The target is a histidine kinase/HSP90-like ATPase domain-containing protein from Actinoallomurus.

Target sequence: MATVILGALDIVGLPAEVAPARHWLRKLLADDHAEIADDVVLMACEAVTNSICHSDSGRQVQYGDPGTVALVVSATRGIMRVAVTDAGSRTKVPHVADDGPDAVNGRGLHLIDLLSGGRWGTSCHDGGRTVWFEVPIGRGA

Starting minibinder sequence: SEAVRRRISPLLEMFPVWASVYAPNDKALREESMNRFAERLSKAKTMDEVVQIAREEIGRFYDKVDQ

Predicted structure:
């Protein structure tokens, strides 16, 4: 019943930070979850890239520095969940929501949709934007 | 099929963006990876093939970027 946090990592939302995040995630999953590690890494990297592309090119983050991207990996009842949150920056940018159904189905989340079999979602909140996906890790079901 | 084709186009549009983000100074890697991705996807006939091609080629790209 309990949710177990397998790991958490904060990175600066810059492309150079993504390779270390891939390495961290592969190591996190290597011992007990090796069979799903490649897929989880691909999906997590898509979520992080989506965050970086929305905030890094000056299109959305015109008033401040790149923000923090937080990754949290957890497991509950044979389901692994990965949540990637753009935790906001040190700026107070007015939040113009693009979290309608079409934005959720945007072009940046195609691998997640394919590899998770549709078990993913997003939310926007005052603290930022979260993309999450789930992967089964239970057996015998 | 047309369902398969509809899933291929977004992946082909996405990959150049990712390649530019992660290998901005390696044009040869970006072009080689993109061309192989597009060629393999053009031959895919099932969703399972699309998924496997994406898994393999994007993983290969990341491995080369990571060294």
């Amino acid at each position: 019943m309990a949710t177990v946090i397998l790991g958490a990592l904060d990175i600066v939302g810059l492309p150079a930070e993504v390779a270390p995040a891939r390495h961290w995630l592969r190591k996190l999953l290597a011992d007990d979850h090796a069979e799903i590690a490649d897929d989880v890494v691909l999906m997590a990297c898509e979520a992080v890239t989506n965050s970086i592309c929305h905030s890094d090119s000056g299109r959305q983050v015109q008033y401040g520095d790149p923000g923090t991207v937080a990754l949290v990996v957890s497991a509950t009842r044979g389901i692994m969940r990965v949540a990637v949150t753009d935790a906001g920056s040190r700026t107070k940018v007015p939040h113009v929501a693009d979290d309608g159904p079409d934005a959720v189905n945007g072009r940046g989340l195609h691998l997640i949709d394919l590899l998770s079999g549709g078990r993913w979602g997003t939310s926007c909140h005052d603290g930022g934007r979260t993309v999450w996906f789930e992967v089964p890790i239970g057996r015998g079901a | 099929s047309e369902a398969v084709r509809r899933r291929i186009s977004p992946l082909l549009e996405m990959f150049p963006v990712w390649a530019s983000v992660y290998a901005p100074n390696d044009k040869a890697l970006r072009e080689e990876s993109m061309n192989r991705f597009a060629e393999r996807l053009s031959k895919a006939k099932t969703m399972d093939e699309v998924v496997q091609i994406a898994r393999e080629e994007i993983g290969r790209f990341y491995d080369k970027v990571d060294q």

However plausible they seem, all the structures and binding effects described here are computed, not measured.

## P10Q

What happens when P10, in the binder's first helix, becomes glutamine?

Prediction: P10Q ranks about level with the starting design, which remains the running best. Glutamine rests against target H110, as proline does. Nearby, binder M47 takes over from binder L11 in touching target L114, so the packing is rearranged with no evident net gain.

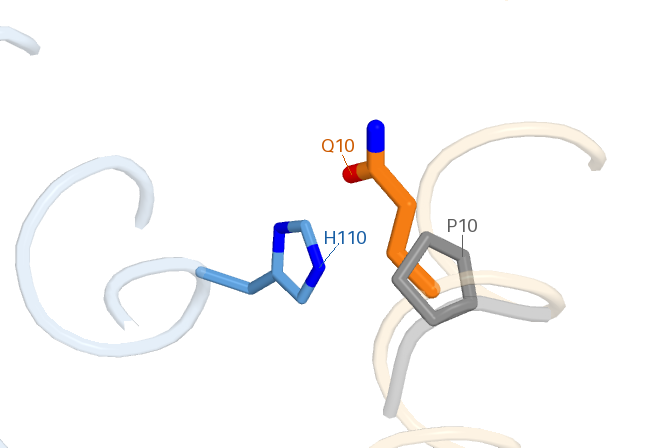
P10Q beside target H110, with the old side chain in gray, the new one in orange and the target in blue. Only one of the repeated predictions is pictured each time, with dashes for its possible hydrogen bonds; the text follows the consensus of the predictions, so the two can differ.

## V21F

Does a larger hydrophobic side chain, V21F, change anything later in the same helix?

Prediction: The edit is predicted to be tolerated, without advantage, and is not kept. Valine touches target P15, while phenylalanine also reaches target T49, I52 and C53. There appears to be room for a ring here, but covering more surface does not by itself raise the rank.

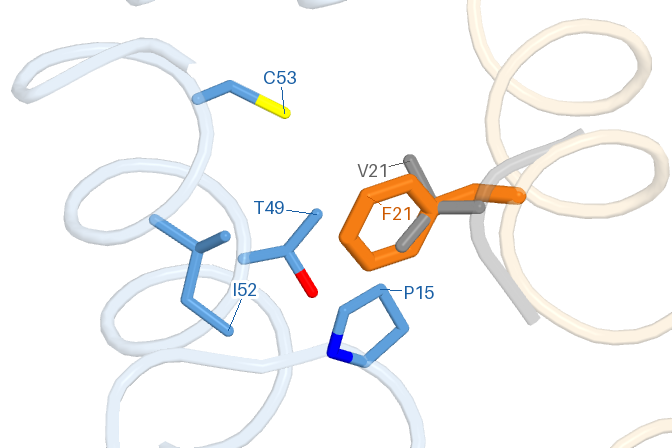
V21F with target P15, T49, I52 and C53.

## L11S

How does the binder respond to L11S, which puts a small polar residue in the first helix?

Prediction: This variant is predicted to bind far worse, so leucine stays. Binder L11 lies against target L114, whereas serine only grazes target H110. The likely cost is the loss of hydrophobic bulk, which a short side chain ending in a hydroxyl cannot supply.

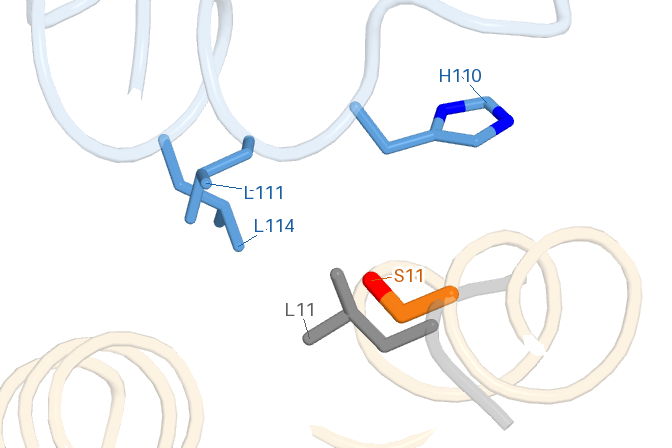
L11S with target H110, L111 and L114.

## P10T

What about threonine at binder position 10?

Prediction: P10T is computed to be unfavorable and is dropped. Contact with target H110 persists. Binder W18 gains target C45, and binder M47 replaces binder L11 against target L114. The same exchange at L114 accompanies P10Q without penalty, so it does not readily explain the decline.

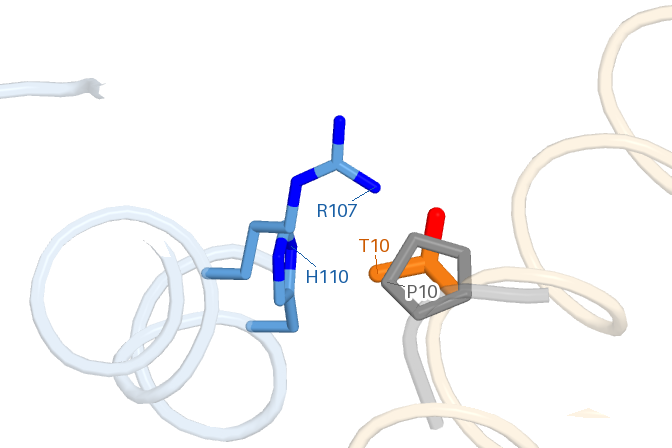
P10T near target R107 and H110.

## Y22R

Suppose the binder's first helix trades an aromatic ring for a positive charge, through Y22R. What follows?

Prediction: The rank hardly moves, and the running best stands. Binder Y22 touches target P15, V18 and T49 and hydrogen-bonds to T49; arginine retains only V18. Binder L11 shifts from target L114 to H110, while binder M14 and V21 pick up target G108 and T49, respectively. These gains may offset the missing ring.

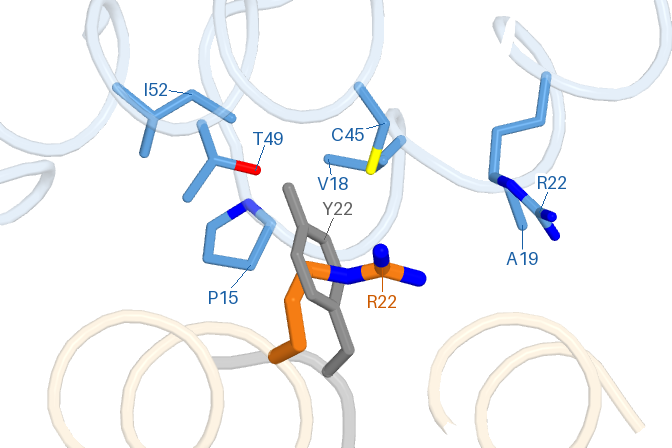
The binder's Y22R among target P15, V18, R22 and T49.

## P10Y and I58M

What comes of pairing P10Y in the first helix with I58M in the third?

Prediction: The pair makes a poorer predicted binder, and neither edit is kept. Tyrosine still meets target H110, and methionine keeps isoleucine's partners, target L42 and L111. Binder M14, W18 and M47 even gain contacts with target R107, G108 and L114, respectively. The contacts leave the loss unexplained, and neither edit can be blamed alone.

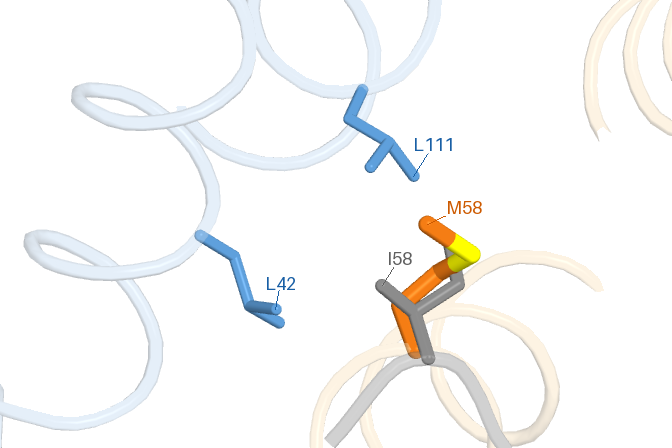
I58M with target L42 and L111.

## Y22N

How does a short amide, Y22N, compare with the binder's tyrosine?

Prediction: Y22N is predicted to be advantageous, and this variant becomes the running best. Asparagine gives up the ring's packing against target P15, V18 and T49, but keeps a hydrogen bond to T49 and adds one to target R22. Binder L11, M14 and V21 also gain target H110, G108 and T49, respectively. A compact polar group may satisfy these polar partners while letting the helix settle against the target.

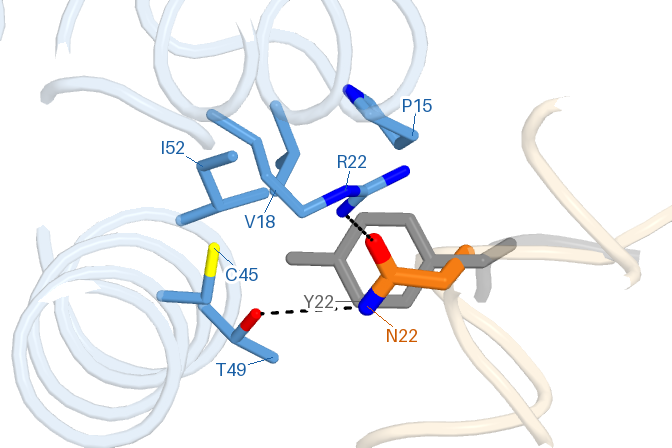
The binder's Y22N with target P15, V18, R22 and T49.

## Y62D and D63E

With binder N22 in place, what do the neighboring third-helix edits Y62D and D63E do?

Prediction: Together they are predicted to be severely damaging and are discarded. Binder Y62 lies across target R22, L42 and C45. Aspartate forms a salt bridge with that arginine but leaves L42 and C45, and binder E63 loses the bridge that D63 makes to target R26. Binder R55 also parts from target L115. Lost nonpolar packing and the broken bridge may both matter, but their effects cannot be separated here.

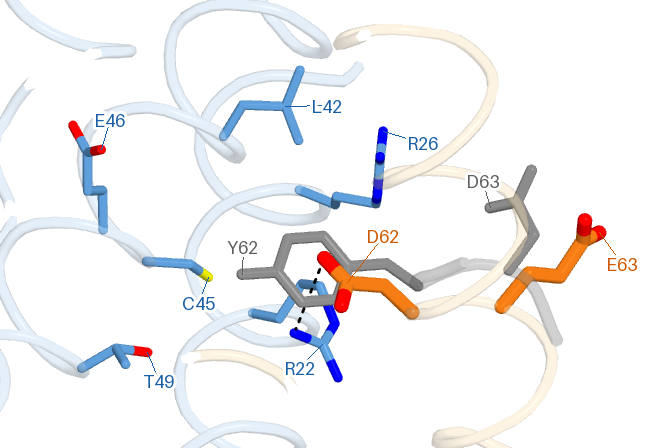
Y62D and D63E with target R22, R26, L42 and C45.

## R55N

What if R55N replaces a long, charged side chain in the third helix with a short, neutral one?

Prediction: The variant ranks far lower, so arginine is retained. Binder R55 forms a salt bridge with target D39 and lies against target L42 and L115. Asparagine probably lacks both the charge and the reach for this double role. The variant cannot be placed reliably on the target, so its own contacts are unknown.

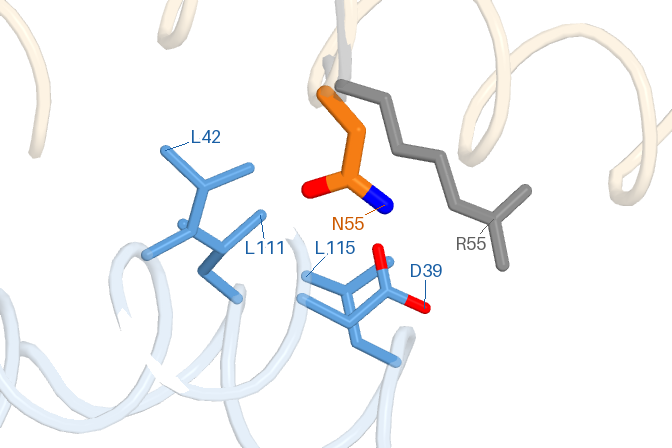
R55N, laid onto the earlier design's pose, with target D39, L42 and L115.

## V65M

Does it matter if V65, near the end of the binder's third helix, becomes methionine?

Prediction: V65M is computed to be strongly unfavorable and is left behind. Valine only brushes target R22, and methionine makes no lasting contact with the target. So small a change in contacts does not account for so large a drop.

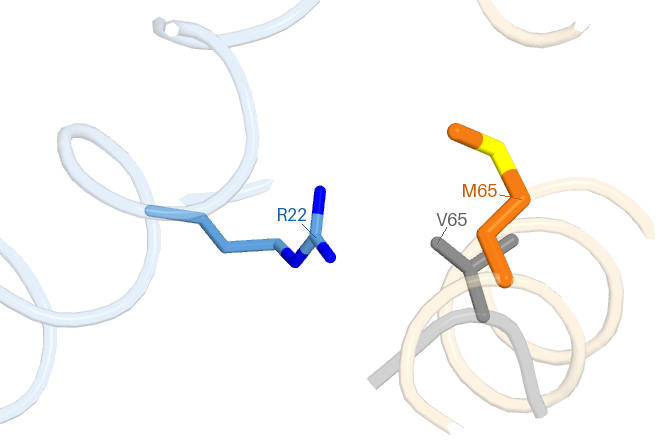
V65M near target R22.

## Y62E

How does Y62E fare, with binder D63 left as it is?

Prediction: This is a much poorer predicted binder, and tyrosine stays. Glutamate touches target R22 and C45 but loses L42, and binder M14 and D66 lose target H110 and H23, respectively. Taken with the aspartate variant, this suggests that a carboxylate is poorly suited to this partly nonpolar patch, even with an arginine close by.

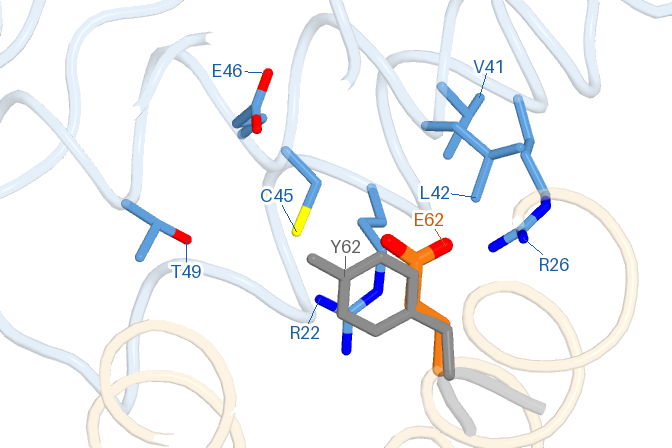
Y62E with target R22, L42, C45 and E46.

## Y62F

And if binder Y62 loses only its hydroxyl, through Y62F?

Prediction: The variant is predicted to bind worse and is not adopted. Phenylalanine keeps the same partners, target R22, L42 and C45, though binder M14 loses target G108 and H110. No hydrogen bond from the tyrosine hydroxyl is evident, so the local contacts offer no clear cause.

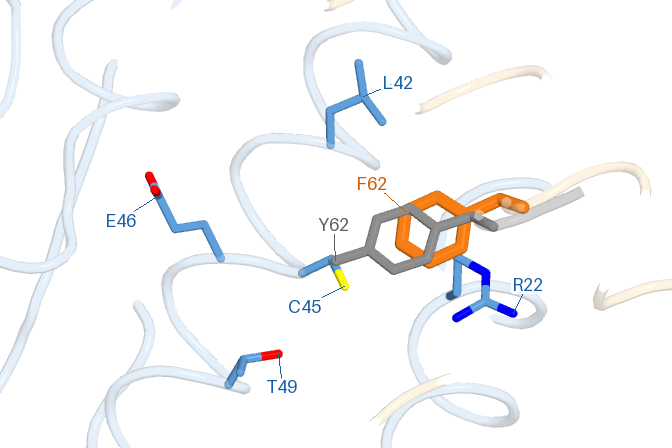
Y62F with target R22, L42, C45 and T49.

## V17W

What does a bulky tryptophan, V17W, do in the first helix?

Prediction: Computed binding is essentially unchanged, and the running best keeps valine. Either side chain rests on target C53. The larger ring finds no additional partner, which suggests that this site accepts bulk without making use of it.

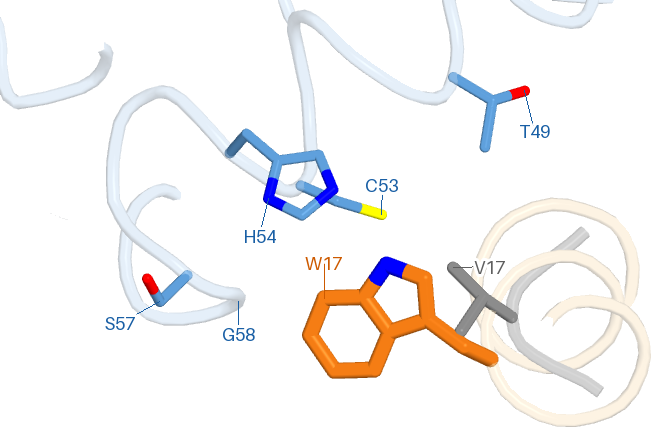
V17W with target T49, C53 and H54.

## P10Q alongside N22

How does P10Q fare now that the binder carries N22?

Prediction: This time it ranks higher and joins Y22N in the running best. Glutamine again takes proline's place against target H110, and binder M47 again gains target L114, but now binder L11 gives up no contact. That difference may explain the benefit. The same edit can have different effects depending on the rest of the sequence.

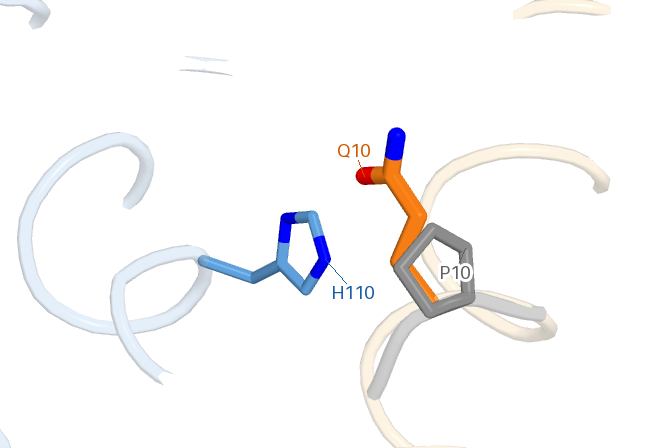
P10Q against target H110.

## Q10M

What follows when Q10M exchanges that glutamine for a nonpolar side chain of similar length?

Prediction: The edit is predicted to be highly damaging, so glutamine remains. Methionine still touches target H110, but binder L11 no longer does. Every residue tried at binder position 10 meets this histidine, so that contact cannot explain their order; effects on neighboring residues may count for more.

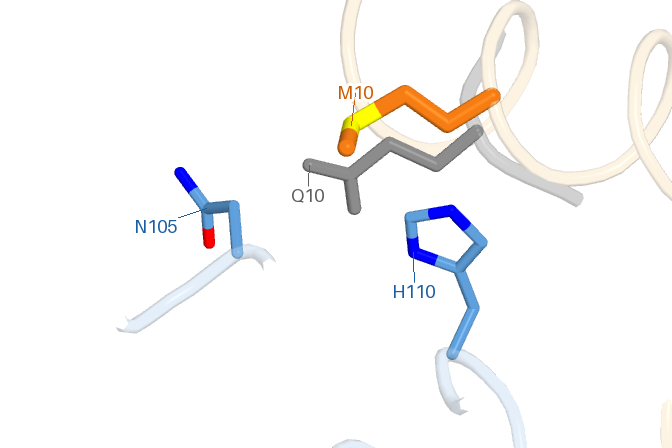
Q10M with target N105 and H110.

## W18L and V51A

What happens when two side chains shrink at once, through W18L in the first helix and V51A in the third?

Prediction: The variant is predicted to bind better, and both edits enter the running best. Binder W18 lies against target E46, T49 and L111, whereas leucine only skims T49. Alanine keeps valine's contact with target L114. Meanwhile, binder R7 and R55 gain packing against their salt-bridge partners, target D113 and D39. Less bulk may let the helices sit more snugly, though neither edit can be credited alone.

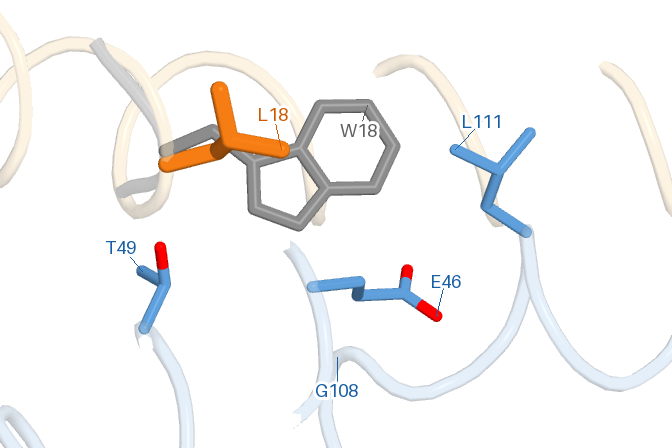
W18L with target E46, T49, G108 and L111.

## R7K

How does lysine compare with arginine early in the first helix, in R7K?

Prediction: The swap is predicted to be tolerated but brings no gain, and arginine stays. Lysine preserves the salt bridge to target D113, the hydrogen bond to the backbone of target H110 and the packing on target L114, so either positive side chain seems to serve. Binder D63 and D66 lose their bridges to target R26 at no apparent cost.

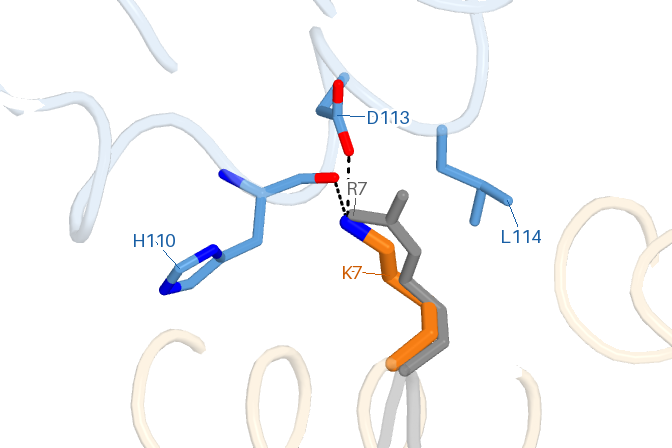
R7K with target H110, D113 and L114.

## Y62V

What does a small, branched side chain, Y62V, do in the third helix?

Prediction: The variant ranks about the same as the running best, which keeps tyrosine. Valine touches target R22 but not L42 or C45. Binder L18 now reaches target C45, and binder N22 hydrogen-bonds to target R22, perhaps compensating. The ring thus seems dispensable in this sequence, which differs from the one used for the earlier edits at this position.

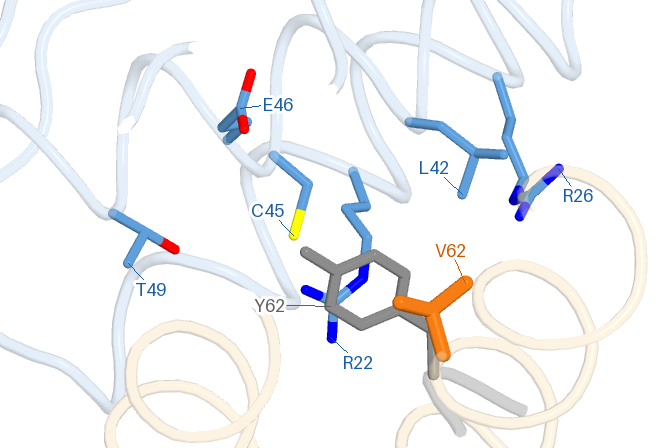
Y62V with target R22, L42 and C45.

## What the target wants

The overall best design carries P10Q, W18L, Y22N and V51A. It is predicted to bind far better than the start, and its interface is modelled with confidence.

Final sequence: SEAVRRRISQLLEMFPVLASVNAPNDKALREESMNRFAERLSKAKTMDEVAQIAREEIGRFYDKVDQ

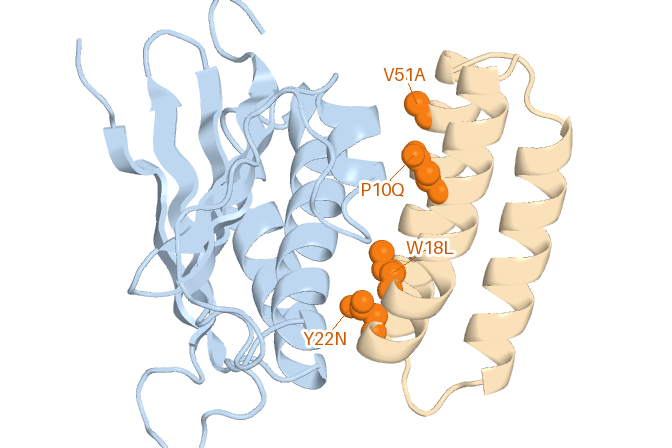
The final complex, with the target in pale blue, the binder in pale orange and the side chains that differ from the start as orange spheres.

The predictions favor hydrophobic packing flanked by salt bridges. On the binder's third helix, I58 covers target L42 and L111, while M47 and A51 meet target L114. The long, positive binder R55 pairs with target D39 and packs beside it. Binder position 62 favors tyrosine, with valine tolerated in the final sequence. The acidic binder D63 and D66 face target arginines, although their bridges to R26 appear dispensable.

On the binder's first helix, the predictions favor a positive charge at 7 for target D113, glutamine at 10 and leucine at 11 against target H110, and asparagine at 22 to hydrogen-bond with target T49. Smaller nonpolar residues at binder positions 18 and 51 are favored as a pair, while extra bulk at 17 or 21 adds nothing.

The computed results argue against serine at binder position 11, asparagine at 55, an acid or phenylalanine at 62, threonine or methionine at 10, and methionine at 65.